How does a small helical protein grip a surface made largely of loops, where greasy methionine, proline and isoleucine side chains lie among charged lysines? That is the problem posed by the Ig-like domain-containing cytochrome c-type biogenesis protein H from Halobacteriovoraceae. All structures and effects here come from comparing computed models, not from measurement.

Target: MNIIKLSILSVIMYAAFSVQAESLSGIVNIKGKVPKGTLYIFAKKFGSAMPMPLAVQRIESPKYPVKFMLDESKKMIPSIPFKGPFVIVARISPSGSAMDKTGVEVKTSKPISLGAKDIQLTLIGNQ

Starting binder, 79 residues: MSEEDWKKELLPLWLRELKRYLKERKKNPPKPGDPTYDPEEDFKDFIAFLKYLKEEMPNDEESAEIDELIEEEEKERKQ

Structure prediction before any mutation:
Amino acid sequence: MNIIKLSILSVIMYAAFSVQAESLSGIVNIKGKVPKGTLYIFAKKFGSAMPMPLAVQRIESPKYPVKFMLDESKKMIPSIPFKGPFVIVARISPSGSAMDKTGVEVKTSKPISLGAKDIQLTLIGNQ
Amino acid sequence: MSEEDWKKELLPLWLRELKRYLKERKKNPPKPGDPTYDPEEDFKDFIAFLKYLKEEMPNDEESAEIDELIEEEEKERKQ
Repeated sequence: MNIIKLSILSVIMYAAFSVQAESLSGIVNIKGKVPKGTLYIFAKKFGSAMPMPLAVQRIESPKYPVKFMLDESKKMIPSIPFKGPFVIVARISPSGSAMDKTGVEVKTSKPISLGAKDIQLTLIGNQ
Repeated sequence: MSEEDWKKELLPLWLRELKRYLKERKKNPPKPGDPTYDPEEDFKDFIAFLKYLKEEMPNDEESAEIDELIEEEEKERKQ
């Protein structure tokens, strides 16, 4: 890929993202020692106490840093709109169950809009 | 395991969490000023969630329970 292809690709990618900006993406990092386990990444409605997330990605053998993308294909319920604002949660589940909160978890602090990319989440371990 | 298989395994757990949430909501109802307060949108999401659980969980006892939850939500909304 030369510089000219990169410039054209940037214009095309911008237009493609504008048409297909129905996703959230980012990276989950760790700091320190975290427990082993399945990594779950949830998109939940910001400010909602609704227990079911709007979208979920499961990664059974995470190799950090972990890139993630949540879109329509990751929705829990097809008929509920995938729209923001969101809170993004990363959780390590030692048992593998999405409900296992015995590991470590982190959440975004500010509302996240649909189309956000480069979301940074850091799981902080103690060991 | 496929993406759909593991998601379907979560549905009974989410129903249990929803029941817990509905009990807590009666004690501490959402109020104007909470982030993303939107009672009409919340109602639509609850009904959509419950109907989806009913379609995906063929157990007759749970299906009847979900119907009761739907009826209660619809009744409360009309008050």

Changes always refer to the binder, and each variant is compared with the running best.

Binder Met1, at the chain's tip, only grazes target Arg58. Does M1F hurt binding?

Prediction: No, binding is essentially unchanged. The phenylalanine finds no steady partner, which probably explains it. Met1 stays.

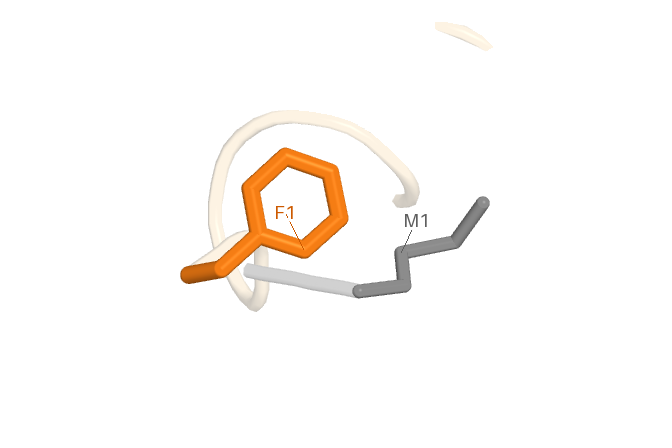
M1F, with the old side chain gray and the new one orange; target residues, blue in close-ups, are too distant to appear. In every panel, a dashed line is a polar contact in that particular model; only those that persist from model to model count as bonds in the text.

Binder Phe49, in helix 2, rests against target Met52 and Ile77. Is F49S a good or bad idea?

Prediction: A good idea; affinity rises. Serine merely brushes target Met50, Met52, Ile77 and Ile80, but binder Trp14, Tyr21 and Tyr52 each gain a methionine contact. Removing the ring may let these neighbors settle closer. F49S joins the running best.

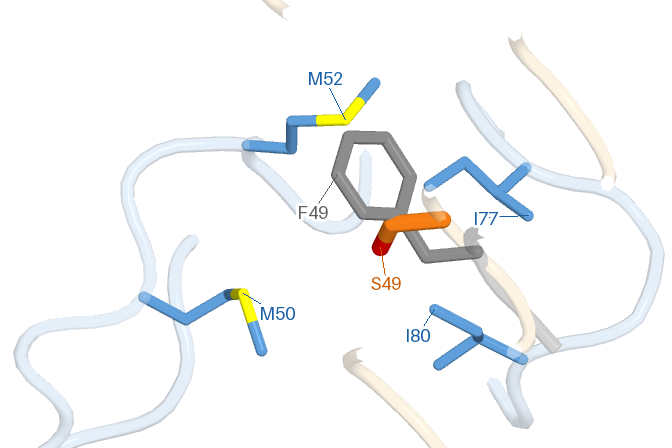
F49S beside target Met50, Met52, Ile77 and Ile80.

Binder Trp14, in helix 1, lies against target Pro51, Met52, Pro53, Met76 and Met99. Is the W14Y variant expected to bind more strongly?

Prediction: No, it appears comparable. Tyrosine keeps all five partners, suggesting that a smaller aromatic face covers this nonpolar patch adequately. Trp14 stays.

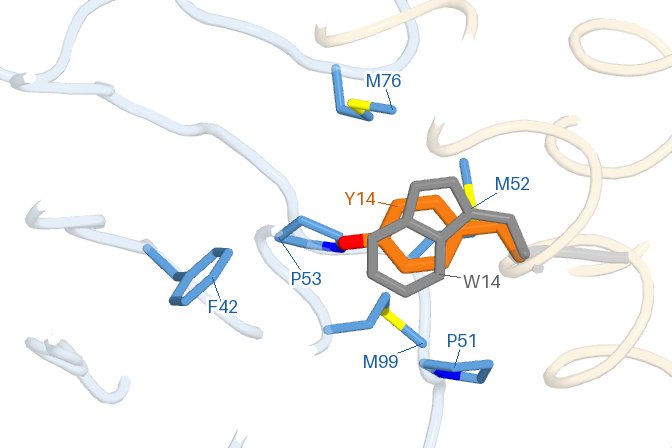
W14Y among target Phe42, Pro51, Met52, Pro53, Met76 and Met99.

Binder Leu13, in helix 1, touches target Met99. Would you say L13R binds more tightly or more loosely than the running best?

Prediction: Neither; it binds about as well. Arginine also touches Met99, its long hydrocarbon stem presumably standing in for leucine. Leu13 stays.

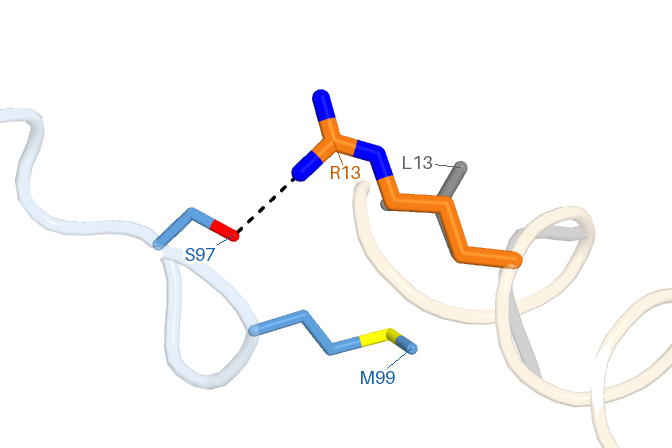
L13R near target Ser97 and Met99.

Binder Tyr52, in helix 2, contacts target Met52, Ile77 and Pro78. Where does Y52L belong: stronger binder, weaker binder or no change?

Prediction: Stronger binder. Leucine keeps target Ile77 and trades the other partners for Ser79 and Ile80, while binder Lys7 gains a hydrogen bond to the backbone of target Ser73. A compact, branched side chain seems to fit this loop better. Y52L is carried forward.

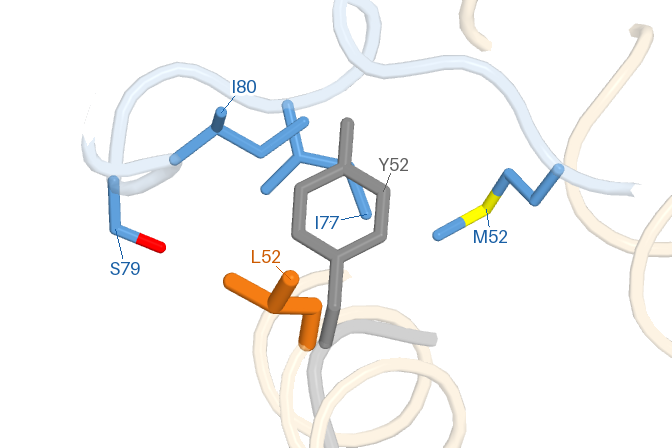
Y52L with target Met52, Ile77, Ser79 and Ile80.

Binder Asp45, in helix 2, forms a salt bridge with target Lys45, hydrogen-bonds to Ser48 and lies against Lys45 and Met50. Is the binder improved by D45N?

Prediction: It appears not; binding worsens sharply. Asparagine retains only a glancing contact with target Met50. It is nearly the same shape as aspartate but neutral, so the lost charge is the likely cause. Asp45 stays.

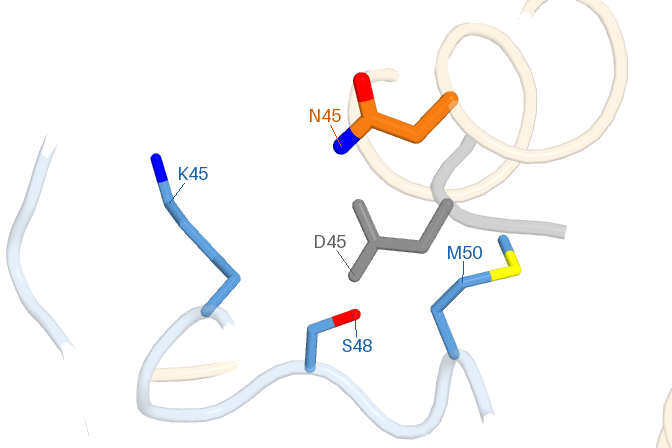
D45N near target Lys45, Ser48 and Met50.

Binder Leu53, in helix 2, leans on target Met52. Does L53F hurt binding?

Prediction: Yes, badly. Phenylalanine still touches Met52, but binder Trp14 loses target Met76 and binder Tyr21 loses target Met50. Although other contacts appear, the larger ring may push helix 1 out of its best position. Leu53 stays.

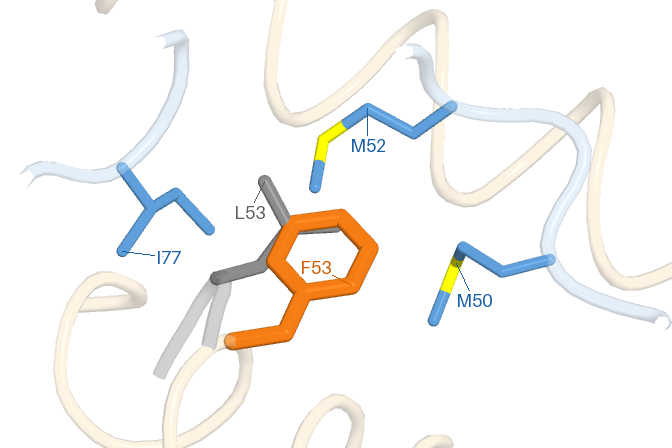
L53F beside target Met50, Met52 and Ile77.

Binder Lys7, in helix 1, touches target Val56 and Met76 and hydrogen-bonds to the backbone of Ser73 and Lys75. Is K7Q a good or bad idea?

Prediction: A bad idea; binding drops. Glutamine bonds instead to the backbone of target Val56 and Lys74 and loses the nonpolar contacts. The shorter, neutral side chain apparently cannot reproduce the hold of lysine's charged tip. Lys7 stays.

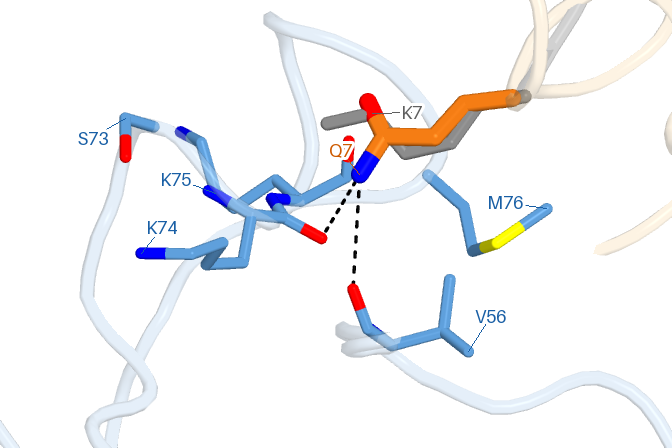
K7Q among target Val56, Ser73, Lys74, Lys75 and Met76.

Binder Pro35, in a loop, has no lasting contact with the target. Is the P35E variant expected to bind more strongly?

Prediction: No, it appears comparable. Glutamate finds no partner either, so its charge probably goes unused. Pro35 stays.

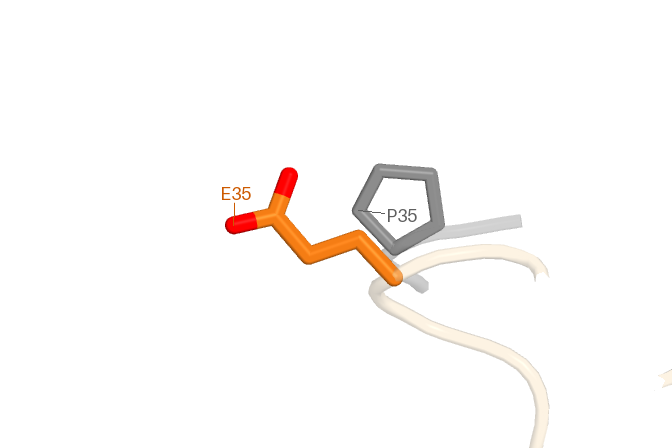
P35E, with no target residue near enough to draw.

Binder Leu10, in helix 1, sits against target Met76 and Ala98. Would you say L10M binds more tightly or more loosely?

Prediction: More tightly. Methionine keeps target Met76 and reaches Met99 in place of Ala98, while binder Trp6 gains target Met76 and binder Leu53 gains target Ile77. A longer, flexible chain plausibly molds itself better between the two methionines. L10M joins the running best.

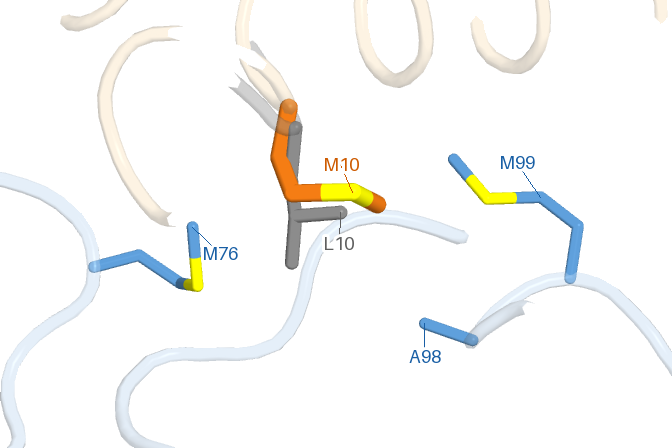
L10M with target Met76, Ala98 and Met99.

In this running best, binder Asp45 touches target Lys45 and Met50 and forms a salt bridge with the lysine. How does D45N sort in this setting: stronger, weaker or no change?

Prediction: Much weaker. Asparagine only skims both residues, and the salt bridge is gone. Here the aspartate has no hydrogen bond to target Ser48 to lose, which points more firmly to charge. Asp45 stays.

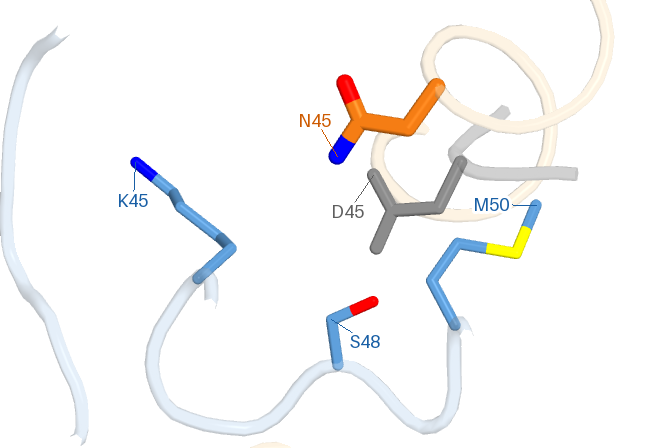
D45N in the newer design, near target Lys45, Ser48 and Met50.

Binder Leu52 nestles against target Ile77, Ser79 and Ile80. Is the binder improved by L52Y?

Prediction: It appears not; binding worsens. Tyrosine returns to target Met52, Ile77 and Pro78, and binder Lys7 loses both backbone hydrogen bonds. This agrees with the earlier swap and suggests that the ring shifts how the whole binder sits. Leu52 stays.

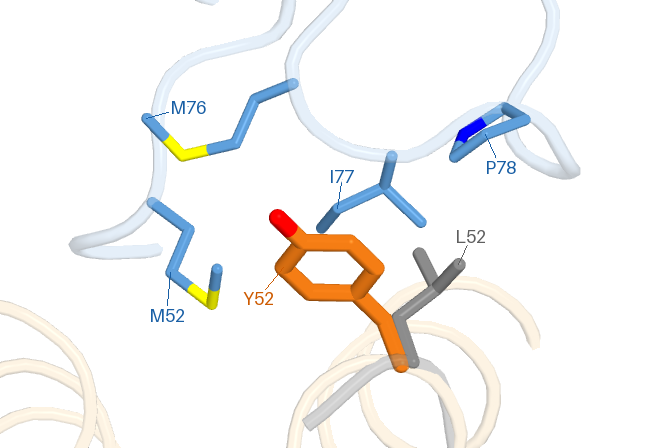
L52Y with target Met52, Met76, Ile77 and Pro78.

Binder Trp6, in helix 1, covers target Tyr40, Val56, Arg58 and Met76. Does W6R hurt binding?

Prediction: Yes, severely. Arginine gives up that packing and brings a positive charge close to target Arg58. Lost nonpolar cover and repulsion probably both contribute. Trp6 stays.

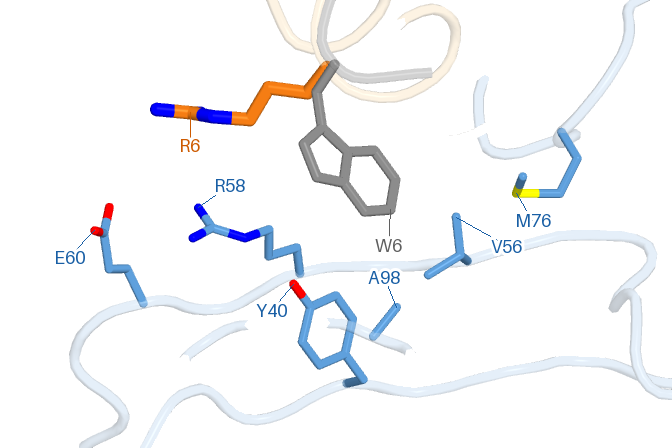
W6R among target Tyr40, Val56, Arg58, Glu60, Met76 and Ala98.

Binder Lys7 now touches target Met76 and bonds to the backbone of Ser73 and Lys75. Is K7R a good or bad idea?

Prediction: A bad idea; affinity falls. Arginine touches target Val56, Lys74 and Met76 but, like glutamine, moves its hydrogen bonds to the Val56 and Lys74 backbone. Positive charge alone seems insufficient; lysine's reach and compact tip likely matter. Lys7 stays.

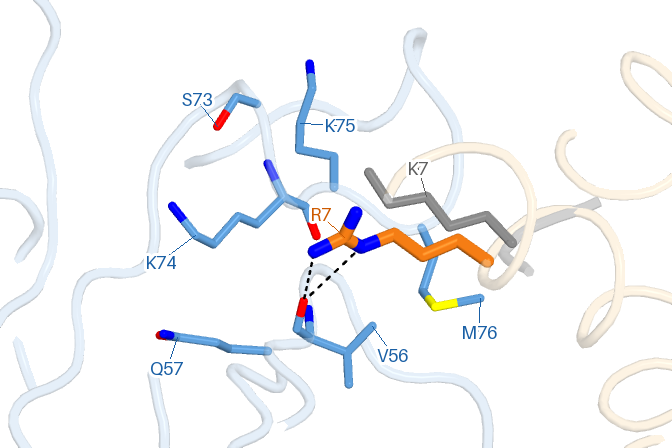
K7R among target Val56, Gln57, Ser73, Lys74, Lys75 and Met76.

Binder Leu13 still rests on target Met99. Is the L13E variant expected to bind more strongly?

Prediction: No, it appears to bind more weakly. Glutamate keeps the Met99 contact, so that contact does not explain the drop. Since arginine is tolerated, the trouble may be a shorter hydrocarbon stem or a negative charge one turn from binder Glu17. Leu13 stays.

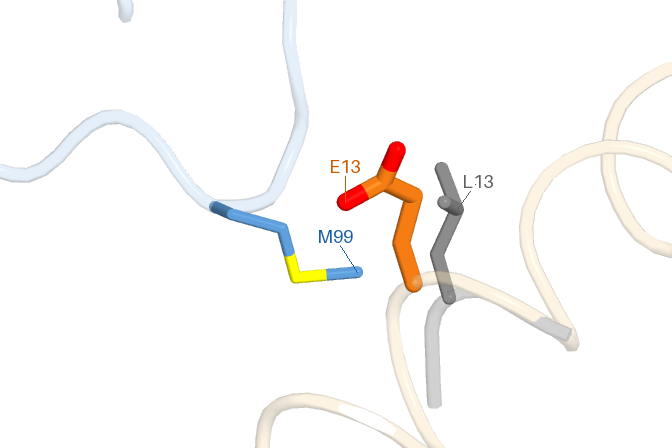
L13E beside target Met99.

Binder Asp45 remains paired with target Lys45 and in contact with Met50. Would you say D45W binds more tightly or more loosely?

Prediction: Far more loosely. Tryptophan spreads over target Lys45, Met50, Leu54 and Ile80, but the salt bridge disappears, as do the backbone hydrogen bonds of binder Lys7. Extra nonpolar contact apparently cannot replace the charge pair, and the bulk may displace the binder. Asp45 stays.

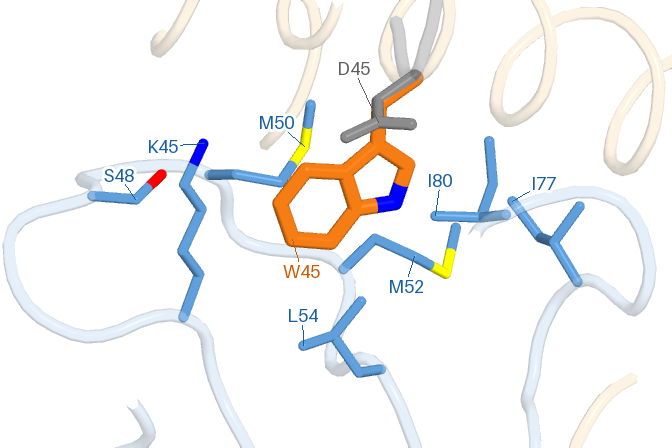
D45W among target Lys45, Ser48, Met50, Met52, Leu54, Ile77 and Ile80.

The best design overall carries F49S, Y52L and L10M. It is predicted to bind far better than the start, with a confidently modelled interface.

Its sequence: MSEEDWKKEMLPLWLRELKRYLKERKKNPPKPGDPTYDPEEDFKDFIASLKLLKEEMPNDEESAEIDELIEEEEKERKQ

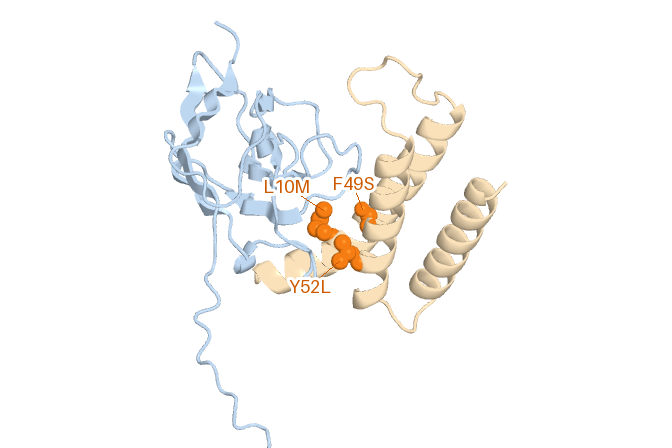
The final complex, with the target pale blue, the binder pale orange and the side chains that differ from the start as orange spheres.

What, then, does this target want? On binder helix 1, the predictions favor tryptophan at position 6 over target Tyr40, Val56 and Arg58, and lysine at 7 for the backbone of target Ser73 and Lys75. They favor methionine at binder position 10, between target Met76 and Met99, and either tryptophan or tyrosine at 14, against the target's Pro51 to Pro53 stretch. Binder position 13 accepts leucine or arginine.

On binder helix 2, they favor aspartate at 45, opposite target Lys45, and modest side chains beyond it: serine at 49 and leucines at 52 and 53, near target Met52 and Ile77. Binder positions 1 and 35 appear indifferent to the changes tried.

The predictions argue against aromatic rings at binder positions 49, 52 and 53, arginine at 6, glutamine or arginine at 7, glutamate at 13, and giving up the negative charge at 45, even in exchange for more contact.